Designing a minibinder against an Enterococcus CheW-like protein

The target was a CheW-like domain-containing protein from Enterococcus.

Target sequence: MEQYVIFMSHQQLFAIRVMDVDRVIEARNFIHLPETEEHILGVYEYQESMIPIIDIRKKLFKEFSQHKDESKVIIGQWNQQLLGLFVEDIKGIYFLEETNYEQDLIRSSLKQSYIEKFLKLDNEVVMLLALDYLFDHNDLQQVSELLDAGDDNYGEING

Starting binder: MIRIELEQLEEDIFRLSLEDEGRLYEAVFDEDDGSALVLDVIYSEDEDPVPPYAAAMRRGDVFVISVLYRGRRIQVRLAPNESVVV

Modelled complex:
Amino acid sequence: MEQYVIFMSHQQLFAIRVMDVDRVIEARNFIHLPETEEHILGVYEYQESMIPIIDIRKKLFKEFSQHKDESKVIIGQWNQQLLGLFVEDIKGIYFLEETNYEQDLIRSSLKQSYIEKFLKLDNEVVMLLALDYLFDHNDLQQVSELLDAGDDNYGEING
Amino acid sequence: MIRIELEQLEEDIFRLSLEDEGRLYEAVFDEDDGSALVLDVIYSEDEDPVPPYAAAMRRGDVFVISVLYRGRRIQVRLAPNESVVV
């Protein structure tokens, strides 16, 4: 049995493994970096590092998340990189059994590669994100290039 | 030092608490409804305390308890009215 943080985006339930999560923080205003993809909301200072914040709804559905009281940012490590996921709501931590998803192959064949598997929470379907496919080279390279190039111009990022 | 305690309040009602040097967080839950817990801030020396996320599930004589707190992932096994320091 594994443990998952379950969150909502675009009225659908998603999961990430608890072992990949570092902290959950309140959604805040982020400084948008020019010349990055629209799903990169900006950067956030965390533990003396600047980490990118990704609008998960914009990344997956091409629609910006709305800033709501329920919105949160999930900070964690993905591929040895600290990243933040802006999500519309967090349901909490659940203990879920991994199950055979052969009955859900149709959903897998109709969805993007960034869904690793489906989980079941009561009578609802939860999509476990495959983080390696969600964040591509362009996302990380854009932020890295701006942080490297901007030692004078980006040393103070106002949140 | 983080201290995690599980108290039994009623036959099916429990209190999960986390104490961490000047901070205390608690949640009360029904045994069958221990997922998606957010531990309320009872007191904290921090200006903007961030409540822990947790879940507790009974497995035989103990509860498996998972906590996400201040960048730490903590999993412990506690019988009712036990505590542990992690």

Every structure and outcome here was predicted by computer rather than measured.

1. The first candidate was V50D/A54Y. The binder's V50, in a loop, grazed target V24, and A54, on strand 5, only just reached target I93. Against the starting design, the predicted advantage went to the start, which remained the lead. The candidate could not be placed reliably on the target. A new charge near valine or a large ring near isoleucine may have been the trouble.

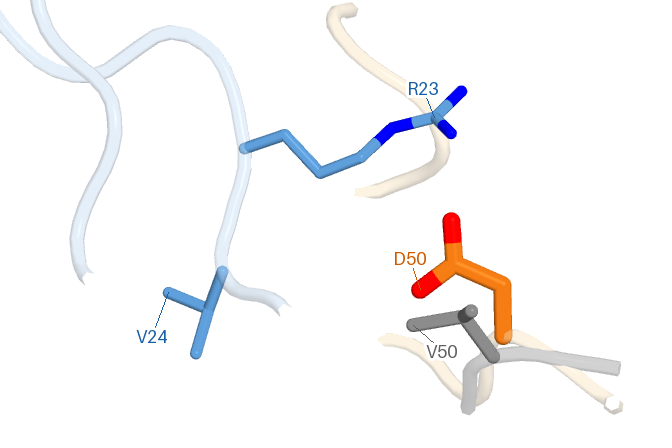
V50D beside target R23 and V24, with the old side chain gray, the new one orange and the target's residues blue. Dashes in these pictures mark polar contacts in a single prediction; the discussion ignores those that don't recur across predictions.

2. A54I/A56M enlarged two alanines on strand 5, which lightly touched target I93 and F95, respectively. With the current lead as reference, the prediction came back worse, and both edits were dropped. No dependable binding arrangement emerged. Both larger residues tried at position 54 had accompanied a loss, suggesting limited room, though neither was tested alone.

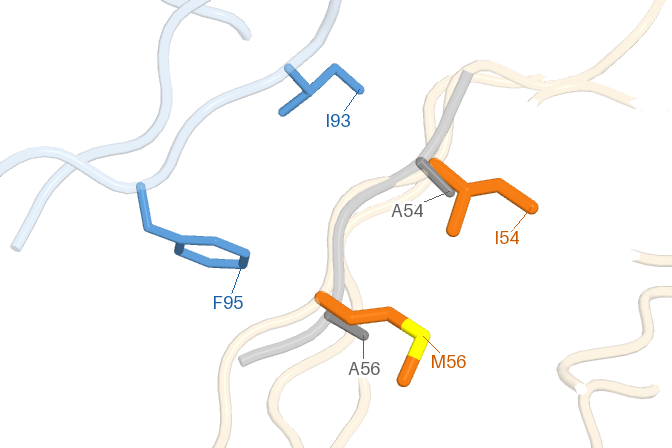
A54I/A56M laid onto the earlier pose, beside target I93 and F95.

3. Next came Y53F/Q75T. The binder's Y53, on strand 5, rested against target V24, I90 and I93, while Q75, on strand 7, hydrogen-bonded to target Q3. Judged against the current lead, the modelled hold was firmer, and both edits were carried forward. F53 kept the same nonpolar neighbours without the hydroxyl, and T75 kept the bond to Q3. Binder S35 took over A36's backbone bond to target I93 and gained hydrogen bonds to target Y94 and the K91 backbone, while binder A36 and A55 lost some packing. Threonine favors strands and may have steadied the binder's sheet, but this pair alone could not assign the credit.

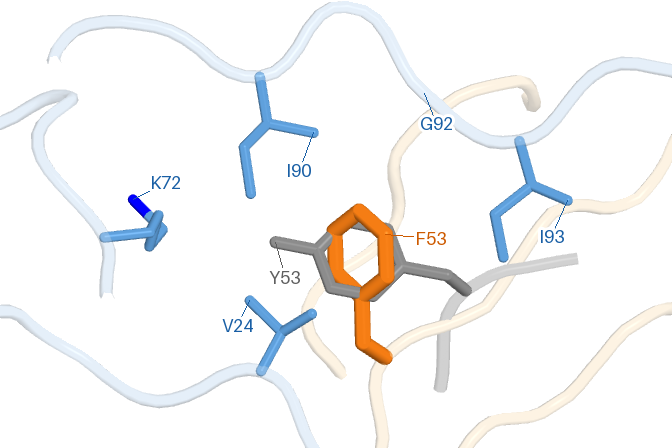
Y53F among target V24, I90, G92 and I93.

4. F53H/R59K changed two strand 5 residues: the ring lying on target V24, I90 and I93, and an arginine that brushed target F95. Honestly, the prediction looked like a long step backward, and the lead stood. The candidate's position on the target was uncertain. Histidine is smaller and more polar than phenylalanine and probably suited that greasy patch poorly, though R59K may have contributed.

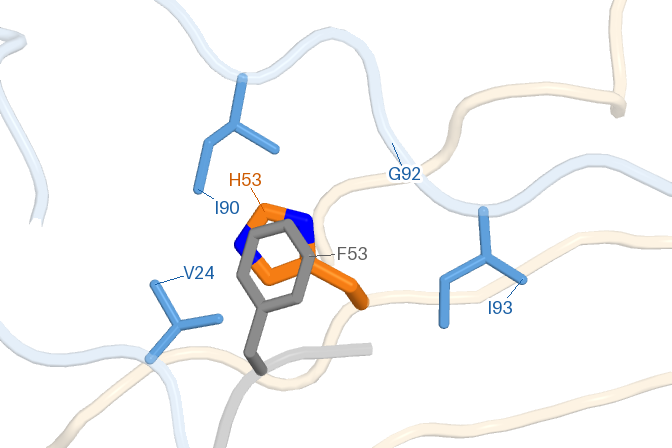
F53H with target V24, I90, G92 and I93.

5. In A55W/R73Y, the strand 5 alanine had sat against target I93. The strand 7 arginine had lain along target V18 and M19, hydrogen-bonding to the backbones of M19 and V21. In predicted binding, the advantage went to the current lead by a wide margin. No trustworthy complex was obtained. Tryptophan may have crowded the interface, and a rigid tyrosine may have been unable to follow arginine's path.

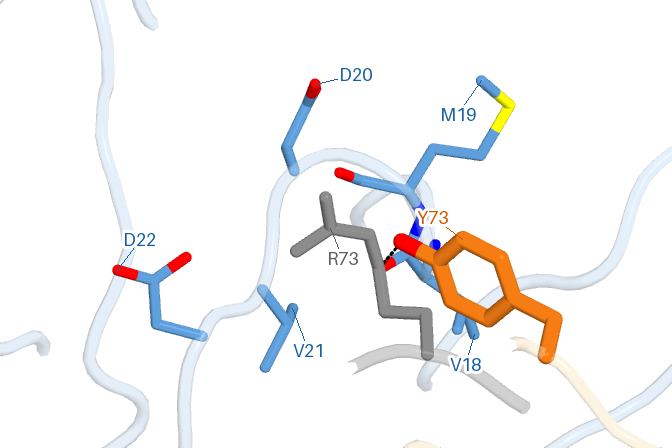
R73Y beside the target stretch from V18 to D22.

6. S66W/R73V replaced that same arginine, along with a strand 6 serine that hydrogen-bonded to target Q3 and touched target I93. The computed result was far worse than the current lead, which stayed. The new contacts could not be read with confidence. Tryptophan plausibly overfilled a spot suited to a small hydroxyl, while valine's side chain could offer none of arginine's hydrogen bonds.

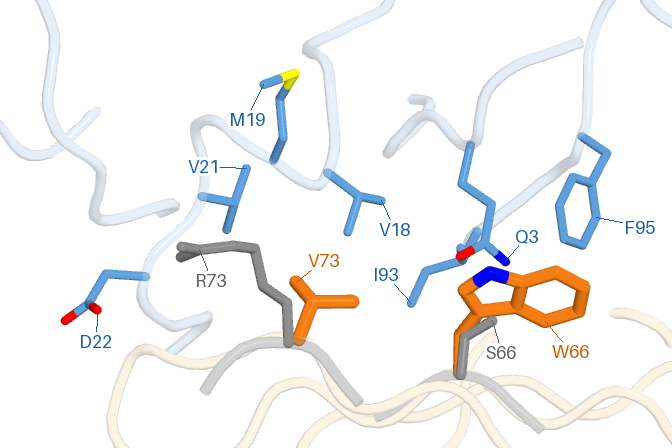
S66W/R73V laid onto the earlier pose, near target Q3, V18, M19, V21 and I93.

7. S35W/R73H again changed the arginine lying along target V18 and M19, now with a loop serine that had hydrogen-bonded to target Y94 and the backbones of K91 and I93. Beside the current lead, the predicted grip was much looser, so neither edit was kept. The candidate found no convincing placement. Trading a small hydroxyl for a bulky ring may have disrupted the loop's fit, but histidine's share was unknown.

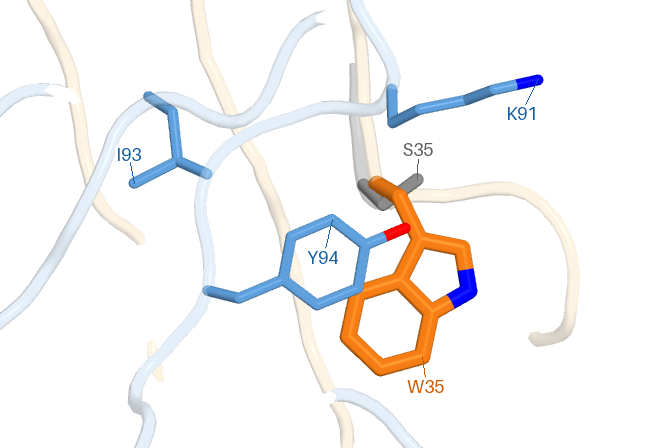
S35W next to target K91, I93 and Y94.

8. T75Q restored the original glutamine on strand 7, where threonine had hydrogen-bonded to target Q3. Frankly, this looked like a major predicted setback, and T75 stayed. The binding arrangement became unreliable. This single edit suggested that Q75T had been important to the gain in candidate 3. Since both residues had been able to reach Q3, threonine's compact shape or strand preference seemed a likelier reason than the bond itself.

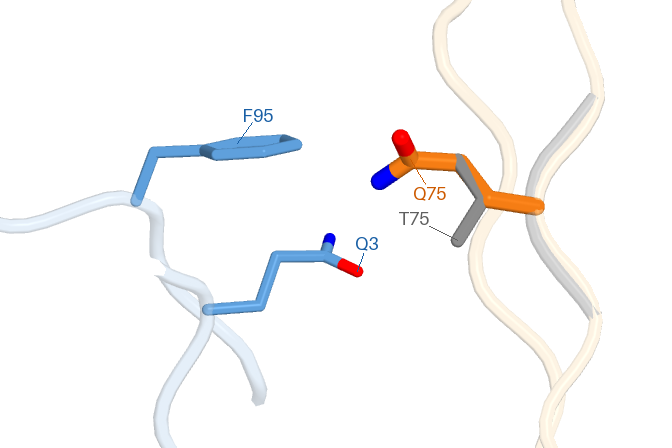
T75Q laid onto the earlier pose, with target Q3 and F95.

9. R70W/R73K changed a loop arginine that skimmed target R23 and the strand 7 arginine that met target V18, M19 and V21. Against the current lead, predicted binding was about a tie, and the lead was retained. W70 settled against R23. K73 preserved the packing on V18 and M19 and the bond to the V21 backbone, but lacked the bond to M19. Lysine's long, flexible chain seemed a workable stand-in, although a gain at one position could have hidden a loss at the other.

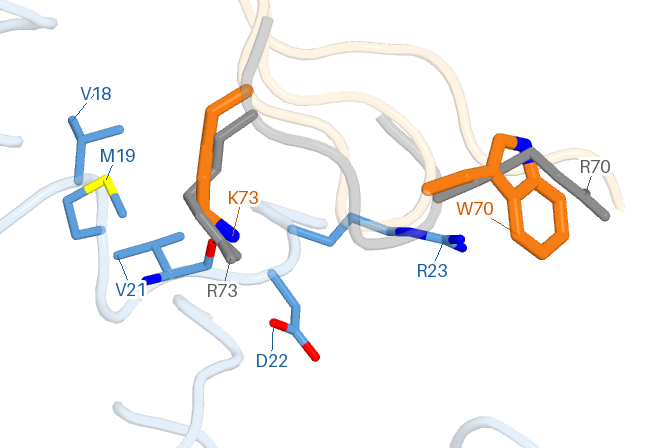
R70W/R73K with target V18, M19, V21 and R23.

10. R70Y changed only the loop arginine at the fringe of target R23. Relative to the current lead, the prediction came out better, and the edit was adopted. Y70 now lay against R23, while binder V50 lost a contact with target I25. An aromatic ring can pair well with arginine, and removing a positive charge beside another may also have helped.

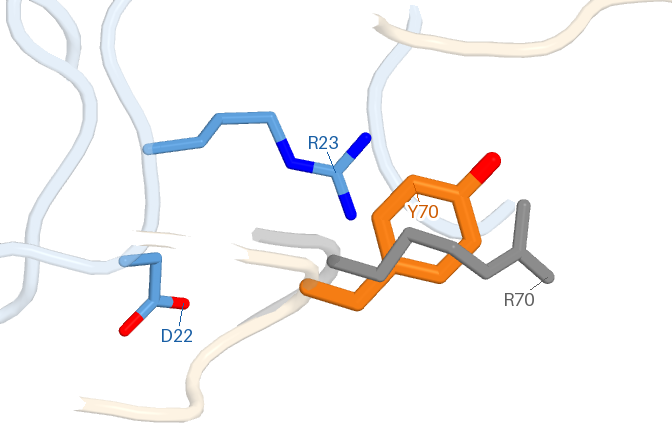
R70Y beside target D22 and R23.

11. V50E/F53Y altered the loop valine, by then against target R23, and returned the hydroxyl to the strand 5 ring on target V24, I90 and I93. Judged against the current lead, the modelled hold was far firmer, and both edits went forward. The binder shifted on the target. Y53 hydrogen-bonded to the backbone of target I90 and lay across I90, K91 and G92. Binder A36 regained the backbone bond to target I93 and its contact with Y94, while S35 switched to the backbone of target F95. The hydroxyl may have anchored this arrangement, though neither edit was made alone. E50 sat near the like-charged target E26, a contact that did not explain the gain.

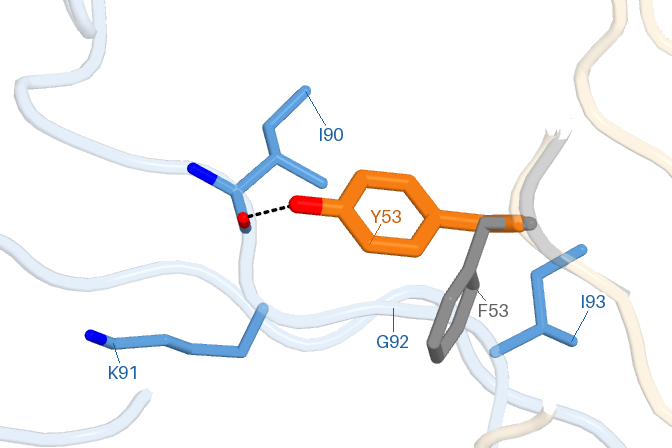
F53Y beside target I90 through I93, with the old binder laid onto the new pose.

12. Y53L replaced the tyrosine that covered target I90, K91 and G92 and bonded to the I90 backbone. Honestly, the prediction looked like a big step backward, and Y53 was kept. No clear placement survived. Leucine is hydrophobic but has neither a flat ring nor a hydroxyl, so greasiness alone was apparently insufficient here.

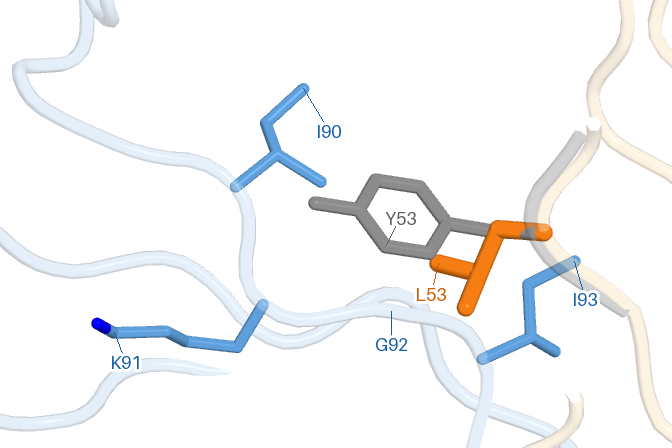
Y53L laid onto the earlier pose, beside target I90 through I93.

13. S35E/A36Q lengthened two neighbouring loop residues. S35 had bonded to the backbone of target F95, while A36 had paired backbones with target I93 and touched Y94. The predicted advantage lay heavily with the current lead, which stood. The binder moved, with E35 taking over the I93 and Y94 contacts and Q36 bonding to the backbone of target I90. Binder Y53 lost its bond and packing there and met I93 instead. Despite some new contacts elsewhere, the longer side chains seemed to have displaced the tyrosine from a favorable seat.

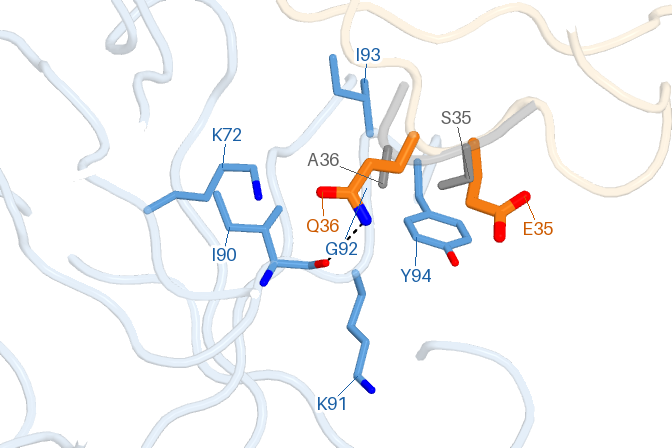
S35E/A36Q beside target I90 through Y94, with the old binder laid onto the new pose.

14. M57K changed the strand 5 methionine that nestled against target M1 and F95. With the current lead as reference, the computed outcome was far worse, and methionine stayed. The complex could not be modelled with confidence. Lysine has similar reach, so the likely cost was bringing a charge against two nonpolar side chains.

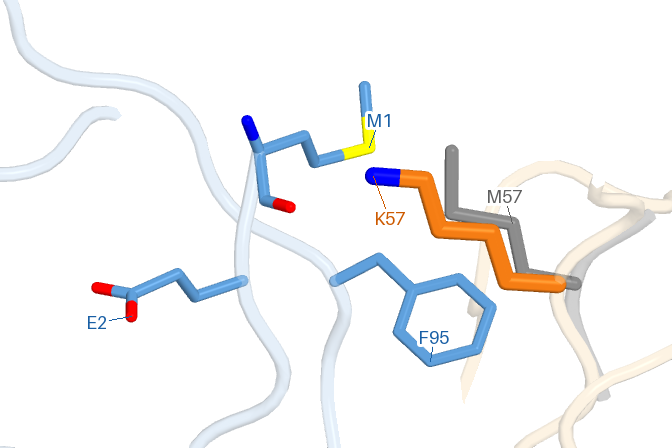
M57K laid onto the earlier pose, near target M1, E2 and F95.

15. R73Y was now tried alone. The strand 7 arginine had lain across target V18, M19 and V21 and bonded to the V21 backbone. Compared with the current lead, the expected hold was much looser, and the edit was discarded. With no credible arrangement to inspect, one possible reason was that a broad, rigid ring fitted this patch poorly.

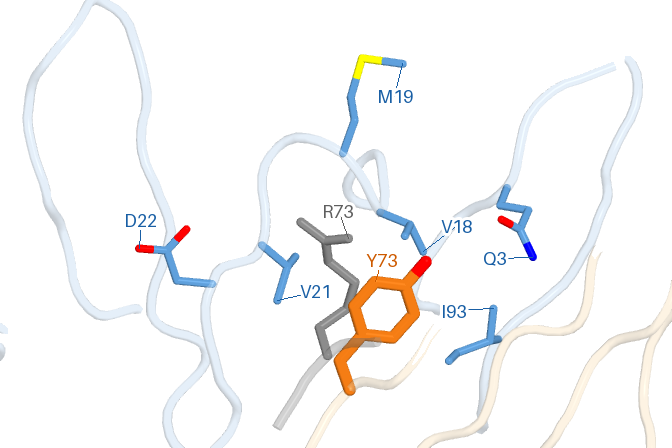
R73Y among target Q3, V18, M19, V21 and I93.

16. A36G/R73I replaced the same arginine over target V18, M19 and V21, and trimmed the loop alanine that touched target Y94 and paired backbones with I93. This honestly looked like a predicted improvement, and it became the lead. G36 kept the backbone bond, and binder S35 picked up the packing on Y94. I73 touched V21 without a hydrogen bond. Binder V64 gained contact with target F95, while binder L68 and T75 lost theirs with target I93 and M19, respectively. Arginine's charge and bond were evidently dispensable here. A more pliable loop or a strand-favoring isoleucine might have helped, but the contacts did not settle it.

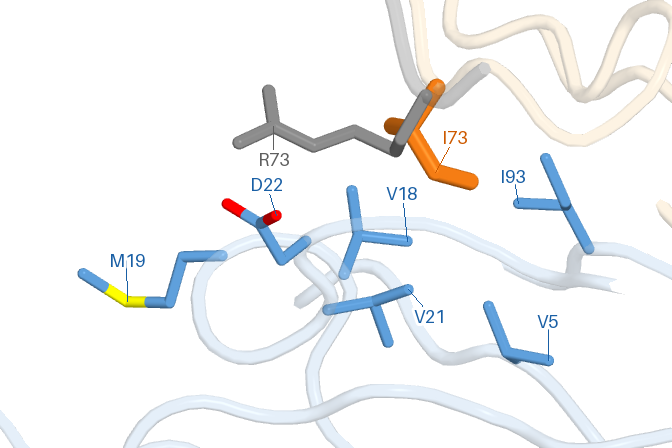
R73I among target V5, V18, M19, V21 and I93.

17. Y53K/M57V changed two strand 5 residues: the tyrosine on target I90, K91 and G92, and the methionine on target M1 and F95. In predicted binding, the advantage went to the current lead, and neither edit was kept. K53 touched only G92, with no bond to the I90 backbone, and V57 reached only F95. Thinner contact at both positions probably accounted for the loss.

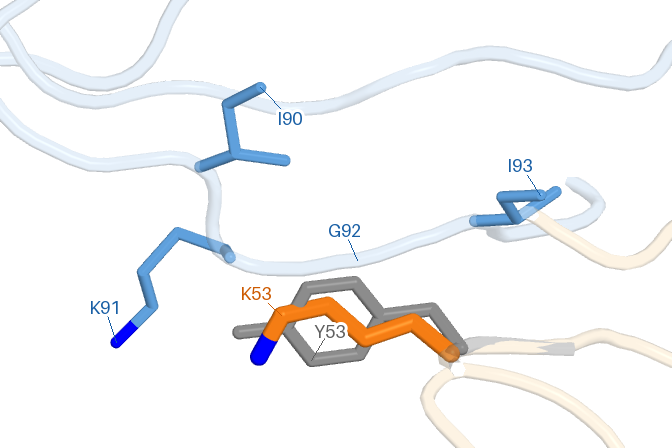
Y53K beside target I90, K91, G92 and I93.

The best design overall was candidate 16, which carried A36G/V50E/R70Y/R73I/Q75T relative to the start and was predicted to bind far better.

Final binder: MIRIELEQLEEDIFRLSLEDEGRLYEAVFDEDDGSGLVLDVIYSEDEDPEPPYAAAMRRGDVFVISVLYYGRIITVRLAPNESVVV

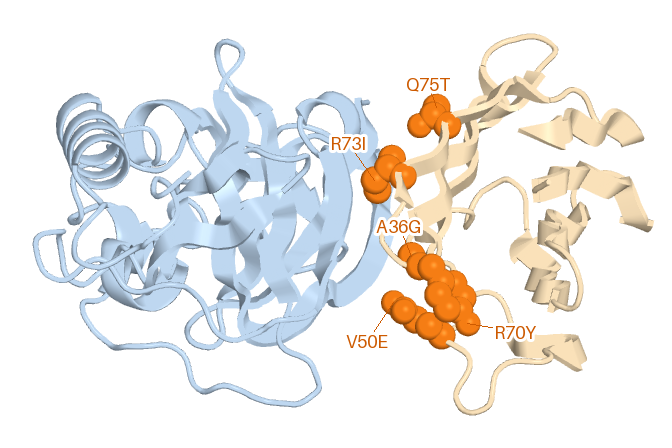
The whole final complex, with the target pale blue, the binder pale orange and the side chains that differ from the start as orange spheres.

The predictions favored a binder that fitted closely along the target strand from I90 to F95. At binder position 53, that meant an aromatic ring, in the best designs a tyrosine bonding to the backbone of target I90. At 57, it meant a long, uncharged methionine reaching target M1 and F95. Binder A55 and V64 added nonpolar packing, while the small S35, G36 and S66 supplied hydrogen bonds to target F95, I93 and Q3, respectively.

Along target V21 to V24, the predictions favored tyrosine at binder position 70, beside target R23, with binder L68 and G71 meeting V24. Isoleucine served at 73, at least alongside G36. Threonine was preferred to glutamine at 75, though it made no notable contact in the final complex, and the value of binder E50 remained unproven.

The clearest things to avoid, each tested alone, were leucine at 53, lysine at 57, tyrosine at 73 and glutamine at 75. Larger side chains at binder positions 35, 36, 54, 55, 56 and 66 were also disfavored in the predictions, although that evidence came only from paired edits.